Researcher: The binder covers a long, mostly helical surface of the exodeoxyribonuclease VII small subunit from Gammaproteobacteria, where nonpolar side chains lie among charged ones.

The target sequence is MTAKKISPPAPDATDDPVSRFEASLTELEAIVARMERGDLPLEESLSLFERGMGLTKVCRTSLETAELRVRNLLDADPVIDTGAPPAGR

The starting 64-residue minibinder is PSPLEMLKEKLIELRGRVNRLVDRLAAVTPAAGGDEKADAEEMLSNLKMAKKSFMRLFRYVMNQ

Structure prediction before any mutation:
């Protein structure tokens, strides 16, 4: 028995916010394709709408995270969080 | 290939997909009936809000 036996979480493909947005978009595309076929029972259609709403929220959250990360990398706040400031302390 | 160039290429691909998805959802929304129509309209509205957020990120990155 080893407590260090890996219980690896899913790979971090969705840890990148743009990749997370893309994955959510892919799922939304699949939901809309099912709606386009038009042969879903009402209960399944309602479940799909609920999931679709959740996916749009994930899209918005992922995009907000991406925006903050991009701003941090390209147009960083003057207060730098990379450890000690180089000067002017 | 810089991370910024890779990001720009990905966002260009996603722009087309987002625009097409909004159009596809809008196309099926009028055919829905009753309660399903209201749910589809709400989903479309939320997707359009996500598209606005995407375009804000898109423009910011493309101007870098």
């Amino acid at each position: 028995m080893t407590a260090k036996k890996i219980s690896p979480p899913a790979p971090d493909a969705t840890d990148d916010p743009v990749s997370r947005f893309e994955a959510s978009l892919t799922e939304l595309e699949a939901i809309v394709a099912r709606m386009e076929r038009g042969d879903l029972p009402l209960e399944e259609s309602l479940s799909l709408f609920e999931r679709g709403m959740g996916l749009t929220k994930v899209c918005r959250t992922s995009l907000e995270t991406a925006e903050l990360r991009v701003r941090n990398l390209l147009d960083a706040d003057p207060v730098i969080d990379t450890g000690a400031p180089p000067a002017g302390r | 290939p810089s991370p910024l160039e890779m990001l720009k290429e990905k966002l260009i691909e996603l722009r087309g997909r987002v625009n097409r998805l909004v159009d596809r959802l809008a196309a099926v929304t009028p055919a829905a009936g009753g309660d399903e129509k209201a749910d589809a309209e709400e989903m479309l509205s939320n997707l359009k809000m996500a598209k606005k957020s995407f375009m804000r990120l898109f423009r910011y990155v493309m101007n870098q």

Modeller: It meets that surface with two helices and the loop between them. The structures are predicted, and every verdict on binding is computed from them rather than measured.

Researcher: In the binder's first helix, Lys10 forms a salt bridge with target Glu22. Is K10R bad news for binding?

Modeller: No, good news: predicted binding rises, and this mutant becomes the running best. Arg10 keeps that bridge, adds another to target Asp16, hydrogen-bonds to Ser19 and rests against Val18, which binder Leu7 stops touching. Arginine's broad charged group probably reaches more partners than lysine's amine.

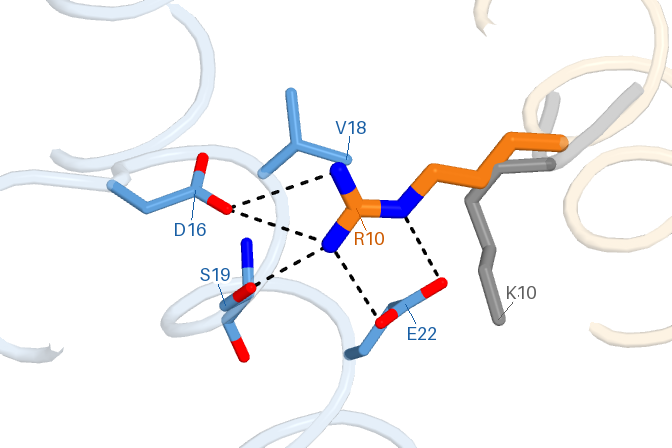
K10R beside target Asp16, Val18, Ser19 and Glu22, with the old side chain gray, the new one orange and target residues blue. Throughout, dashed lines are the polar contacts of just the one model drawn; the description keeps to bonds found in a majority of the models.

Researcher: In the second helix, binder Asn46 lies against target Thr56, and Met49 against target Arg60. Is N46G/M49E predicted to strengthen or weaken binding?

Modeller: Predicted to strengthen it, so both mutations carry forward. The new residues only graze the target, so direct contacts don't explain the gain. A negative charge near target Arg60 may help, but neither mutation is tested alone.

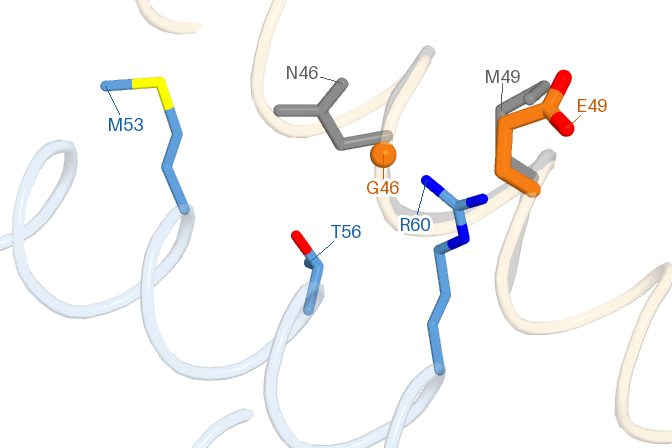
N46G/M49E near target Met53, Thr56 and Arg60.

Researcher: Binder Ala27 and Pro30, in the first helix, make no lasting target contact. Loop residue Glu36 touches target Leu42 and Phe49, and second-helix Ser53 touches target Leu63. Suppose A27E/P30D/E36T/S53A were introduced. What would happen?

Modeller: Binding is expected to improve, making this the running best. Thr36 retains target Phe49, Ala53 retains Leu63, and binder Asp35 takes over the Leu42 contact. Removing a charge beside the phenyl ring may help, though the credit cannot be divided.

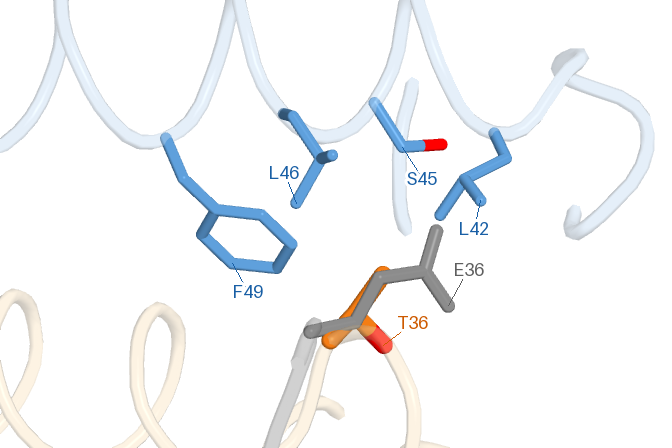
E36T beside target Leu42, Ser45, Leu46 and Phe49.

Researcher: Binder Leu14 sits on target Phe21 and Glu22, Asp35 on Leu42, and Asp39 on Phe49, while Leu47 skims target Leu28 and Thr56. Would you keep L14Y/D35N/D39T/L47D or drop it?

Modeller: Drop it; predicted binding suffers badly. No reliable arrangement of the complex emerges, so there are no new contacts to interpret. Aspartate at the formerly nonpolar position 47 might destabilize the second helix or its packing, but that is conjecture.

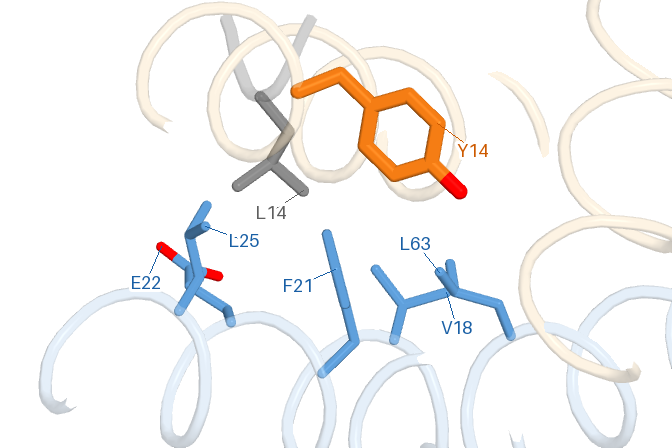
L14Y, with the mutant laid onto the earlier pose, near target Phe21, Glu22 and Leu25.

Researcher: Leu21, in the binder's first helix, contacts target Leu28, Glu29 and Val32. Can you tell me whether binding gets worse or better with L21K?

Modeller: Worse, by the prediction. Lys21 touches only target Glu29, and binder Arg24 and Leu25 also lose hold of Val32. A charged tip probably suits this nonpolar patch poorly and unsettles the neighbouring packing.

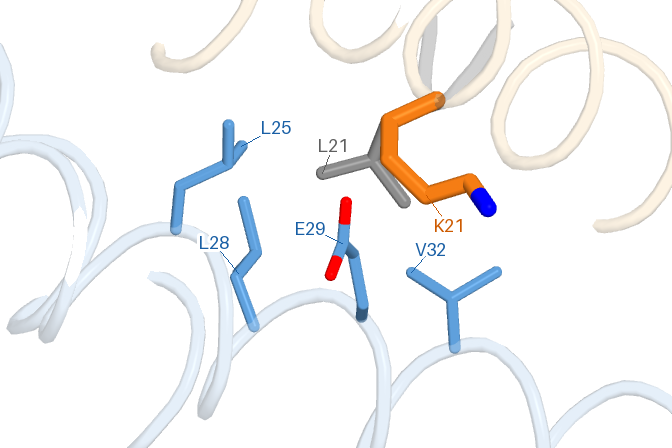
L21K among target Leu25, Leu28, Glu29 and Val32.

Researcher: Binder Arg24 leans on target Val32 and forms a salt bridge with Glu36. In the other helix, Ala50 touches target Arg60. Is R24M/A50K bad news?

Modeller: Yes, predicted binding falls sharply, and the binder has no dependable placement. Methionine cannot make the salt bridge, and lysine would bring a long, positive side chain up to target Arg60. Either could be responsible.

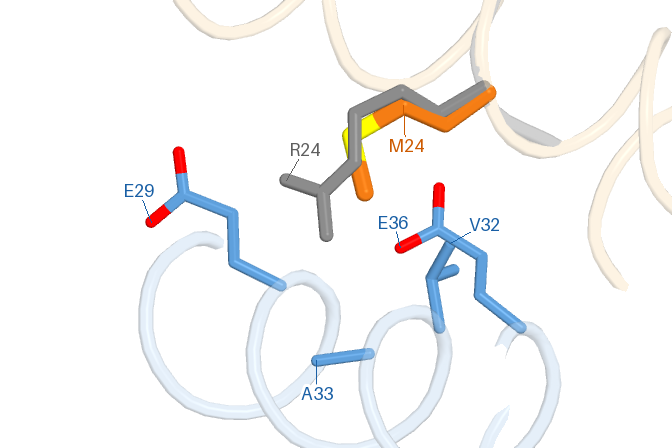
R24M, with the mutant laid onto the earlier pose, near target Glu29, Val32, Ala33 and Glu36.

Researcher: Along the binder's second helix, Asp39 meets target Phe49 and Ala53 meets target Leu63. Is D39W/A53Y predicted to strengthen or weaken binding?

Modeller: Neither; predicted binding stays about the same, and the running best stands. Trp39 adds target Leu42 and Leu46, while Tyr53 adds Arg60 and a hydrogen bond to Glu64. However, binder Asp35 loses target Leu42, and Tyr60 loses its hydrogen bond to target Asp75, so gains and losses may cancel.

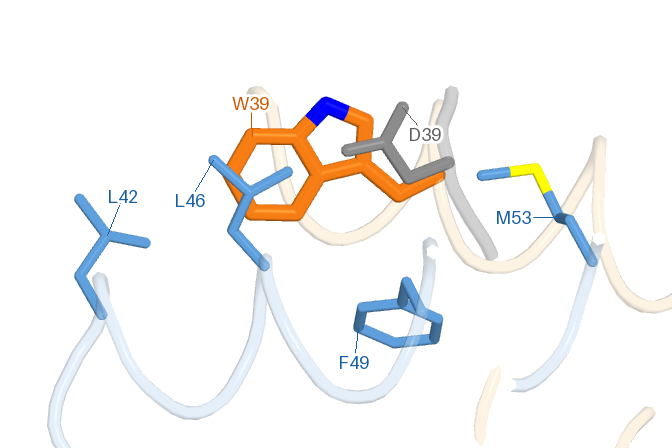
D39W beside target Leu42, Leu46, Phe49 and Met53.

Researcher: Met43, also in the binder's second helix, rests on target Phe49, Gly52 and Met53. Suppose M43F were introduced. What would happen?

Modeller: Little change is predicted, so it is not adopted. Phe43 keeps those partners and also reaches target Leu28, Ile31, Val32, Met35 and Thr56. There seems to be room for a ring, but touching more residues does not by itself make a better design.

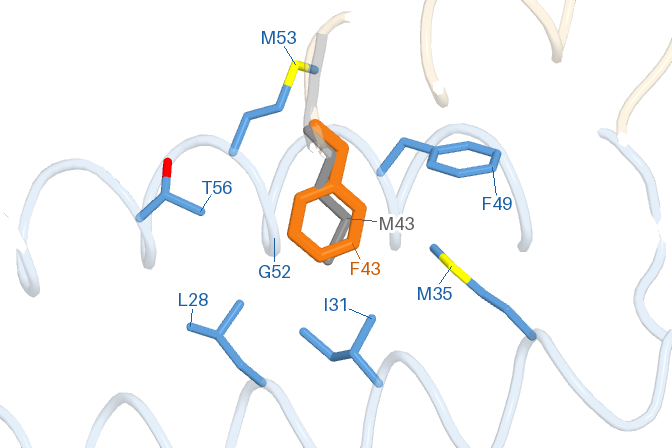
M43F among target Leu28, Ile31, Met35, Phe49, Gly52, Met53 and Thr56.

Researcher: The binder's loop residue Thr36 touches target Phe49, and its second-helix Phe54 spans target Phe21 and Leu63. Would you keep T36V/F54L or drop it?

Modeller: Either way; modelled binding hardly shifts, so the running best stays. Val36 adds target Leu46, and Leu54 holds both of phenylalanine's partners. That suggests position 54 can do its nonpolar packing without an aromatic ring.

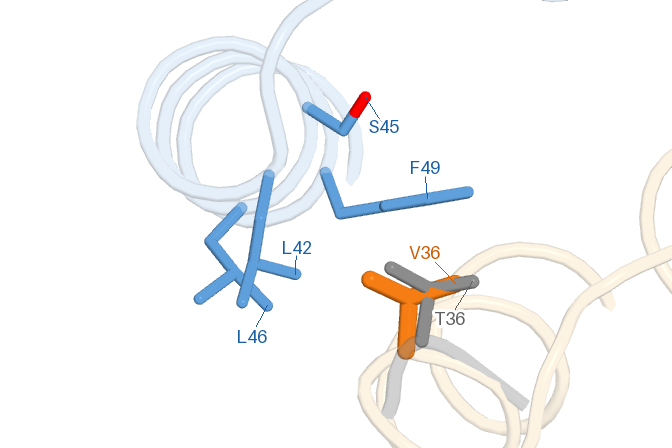
T36V beside target Leu42, Ser45, Leu46 and Phe49.

Researcher: In the first helix, binder Arg17 forms salt bridges with target Glu22 and Glu29, hydrogen-bonds to Thr26 and lies on Leu25. Binder Leu14 covers target Phe21 and Glu22, Val28 covers Met35 and Glu36, and Ala50 meets Arg60. Does binding get worse or better with L14I/R17F/V28A/A50R?

Modeller: Far worse in the prediction, and the binder sits differently. Ile14 now meets target Thr56, Phe17 meets Arg60, Leu63 and Glu64, and Ala28 just brushes Leu74. Arg50 reaches target Phe21, Ser62 and Leu63. Losing Arg17's polar network could remove what sets the binder's orientation, though the other mutations may contribute.

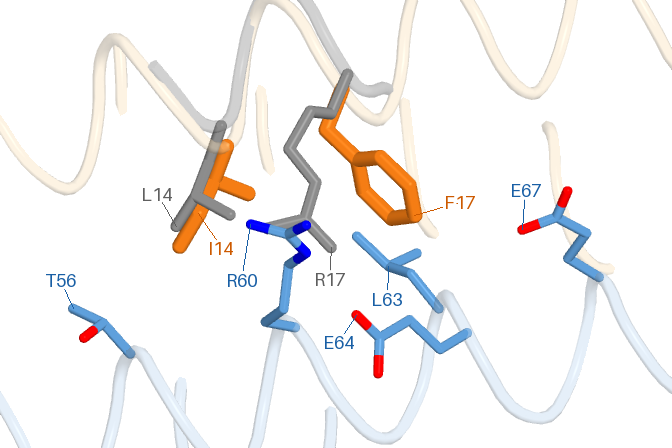
R17F and L14I, with the old binder laid onto the new pose, near target Thr56, Arg60, Leu63 and Glu64.

Researcher: Binder Arg10 pairs with target Asp16 and Glu22, and Arg56 with target Glu67. Binder Leu25 touches target Val32, and Thr36 touches Phe49. Is R10L/L25V/T36S/R56Q bad news?

Modeller: Yes, computed binding suffers. Val25 and Ser36 keep their partners, but Leu10 and Gln56 scarcely reach the target. Lost salt bridges on both helices are a plausible cause, consistent with the earlier gain from K10R.

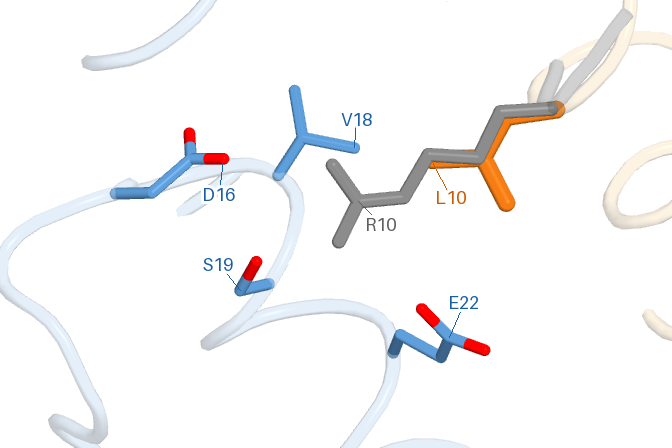
R10L beside target Asp16, Val18, Ser19 and Glu22.

Researcher: Binder Ala50 sits against target Arg60, and the terminal Gln64 against target Leu74. Is A50Q/Q64F predicted to strengthen or weaken binding?

Modeller: Predicted to weaken it. Phe64 still touches target Leu74, while Gln50 adds target Thr56, Cys59 and a hydrogen bond to the Arg60 backbone. These contacts don't account for the loss. Position 50 may be too confined for glutamine, but its effect is not isolated.

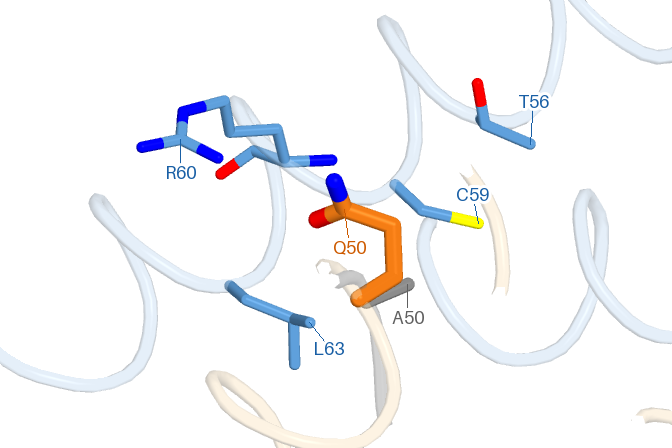
A50Q among target Thr56, Cys59, Arg60 and Leu63.

Researcher: Binder Leu14 contacts target Phe21 and Glu22, and Ala53 contacts target Leu63. What would happen if L14Y/A53L were introduced?

Modeller: Hardly any change is expected, and the running best remains. Tyr14 keeps both partners and Leu53 adds target Arg60 and Glu64, though binder Arg10 loses its bridge to Glu22. Tyrosine appears tolerable here, so the collapse of L14Y/D35N/D39T/L47D probably involves its other mutations.

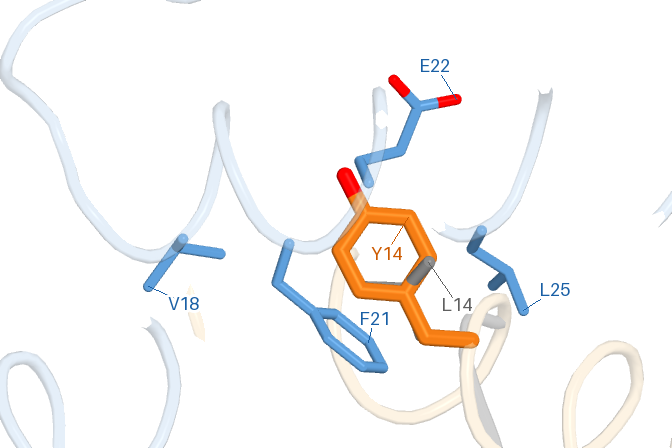
L14Y beside target Val18, Phe21, Glu22 and Leu25.

Researcher: Binder Arg10 bridges to target Asp16 and Glu22, Leu14 lies on Phe21 and Glu22, Val28 on Met35 and Glu36, and Ala50 on Arg60. Would you keep R10K/L14R/V28W/A50V or drop it?

Modeller: Drop it; predicted binding declines. Lys10 has no stable contact, and Arg14 gains a bridge to target Glu22 but leaves Phe21. Trp28 adds target Phe49 and a hydrogen bond to the Met35 backbone, while Val50 shifts to Thr56 and Cys59. The losses early in the first helix may outweigh these additions.

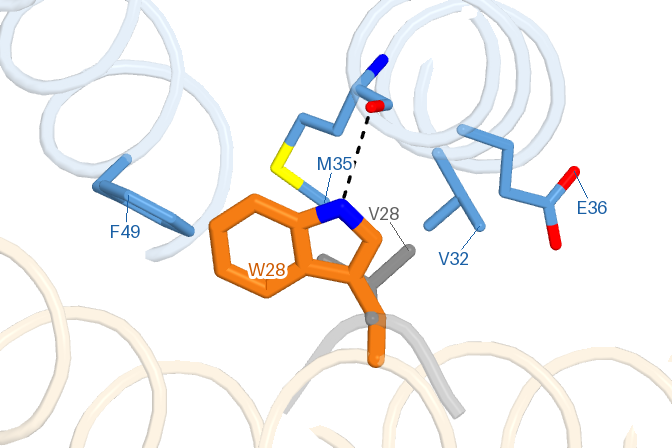
V28W beside target Val32, Met35, Glu36 and Phe49.

Researcher: Binder Leu25 rests on target Val32, and second-helix Glu42 on target Met53. Can you tell me whether L25R/E42R makes binding worse or better?

Modeller: Much worse, as modelled. Both arginines keep those partners, and binder Arg17 loses its bridge to target Glu22, a small change for so large a drop. Placing two positive charges against nonpolar side chains may be costly, because they must shed water.

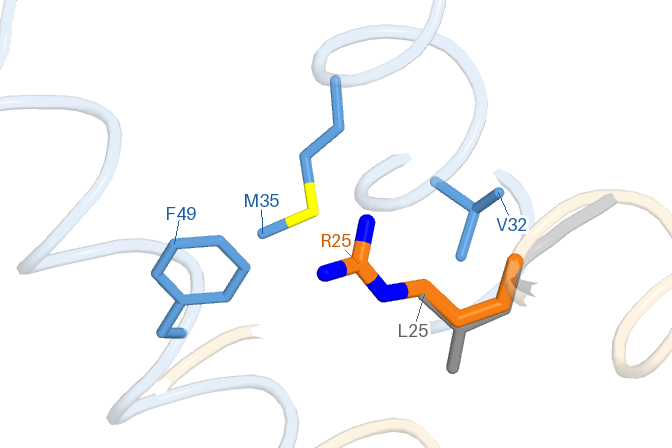
L25R near target Val32, Met35 and Phe49.

Researcher: Back at binder Leu21, which contacts target Leu28, Glu29 and Val32, is L21V bad news?

Modeller: No, the prediction is neutral, and leucine stays. Val21 gives up target Leu28 but holds Glu29 and Val32. Set beside L21K, this suggests that nonpolar character and coverage of Val32 matter more than side-chain length.

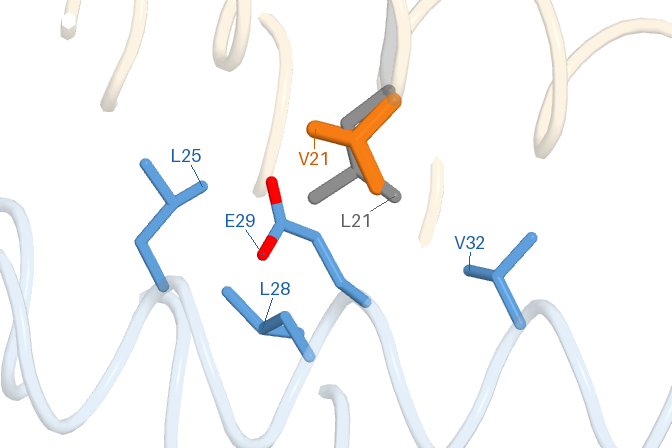
L21V among target Leu25, Leu28, Glu29 and Val32.

Researcher: Leu47, in the binder's second helix, only brushes target Leu28 and Thr56. Is L47F predicted to strengthen or weaken binding?

Modeller: Neither; predicted binding is about level, so it is not carried forward. Phe47 settles against target Leu25, Leu28 and Thr56, while binder Val18 loses target Leu25. The ring may simply exchange one nonpolar contact for another.

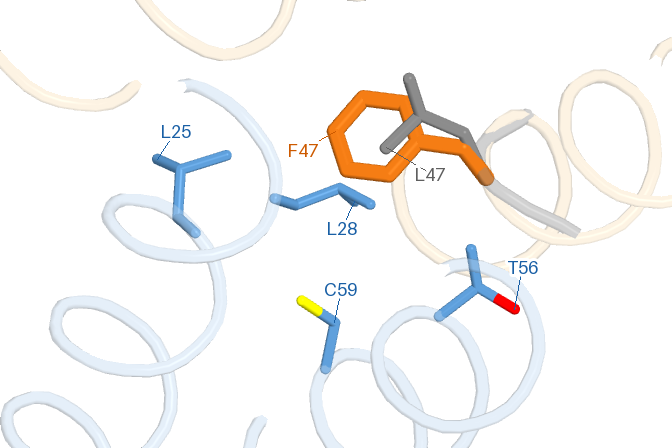
L47F among target Leu25, Leu28, Thr56 and Cys59.

Researcher: Binder Leu25 touches target Val32, and Leu57, late in the second helix, covers target Ala66, Glu67 and Val70. Suppose L25I/L57G were introduced. What would happen?

Modeller: Binding is expected to weaken greatly. Ile25 keeps target Val32, but Gly57 makes no lasting contact. Binder Ala53 also loses target Leu63, and Arg17 its bridge to Glu22. Glycine is the likelier cause, since it removes a packing side chain and tends to loosen helices, although L25I cannot be cleared.

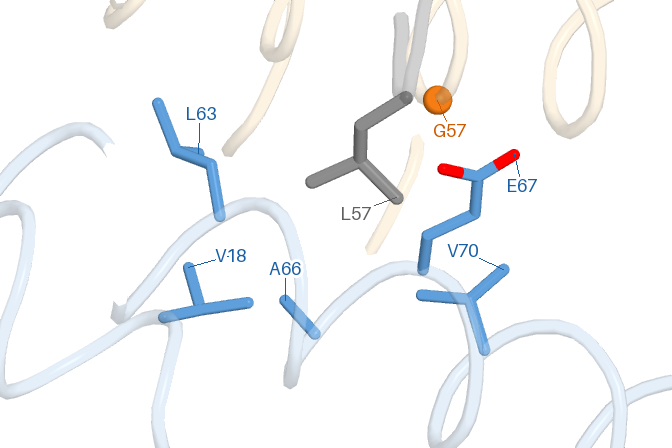
L57G near target Val18, Leu63, Ala66, Glu67 and Val70.

Researcher: Which design comes out best overall?

Modeller: The one carrying K10R/A27E/P30D/E36T/N46G/M49E/S53A. It is predicted to bind far better than the start, with a confidently modelled interface.

Its sequence is PSPLEMLKERLIELRGRVNRLVDRLAEVTDAAGGDTKADAEEMLSGLKEAKKAFMRLFRYVMNQ

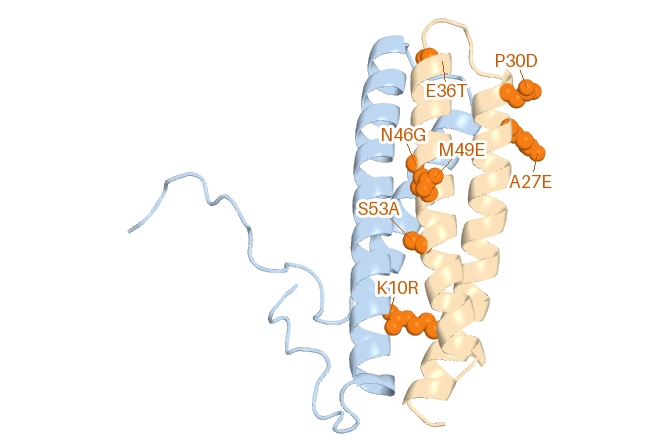
The whole final complex, with the target pale blue, the binder pale orange and side chains that differ from the start as orange spheres.

Researcher: What does this target want from a binder?

Modeller: The predictions favor arginines facing its acidic residues: binder Arg10 to target Asp16 and Glu22, Arg17 to Glu22 and Glu29, Arg24 to Glu36, and Arg56 to Glu67. Only Arg10 has its benefit shown in isolation.

They also favor nonpolar side chains at binder positions 14, 18 and 54 around target Phe21, at 21 and 25 over Val32, at 43 against Phe49 and Met53, and at 57 against Ala66 and Val70. Alanine looks safest at binder position 50 and leucine at 25, since every mutant replacing either fares worse, though always alongside other mutations.

The things to avoid appear to be new charges on the nonpolar patches, removal of the salt bridges, and glycine at position 57. Larger rings at binder positions 39, 43, 47 and 53 fit, but their extra contacts bring no predicted gain in binding.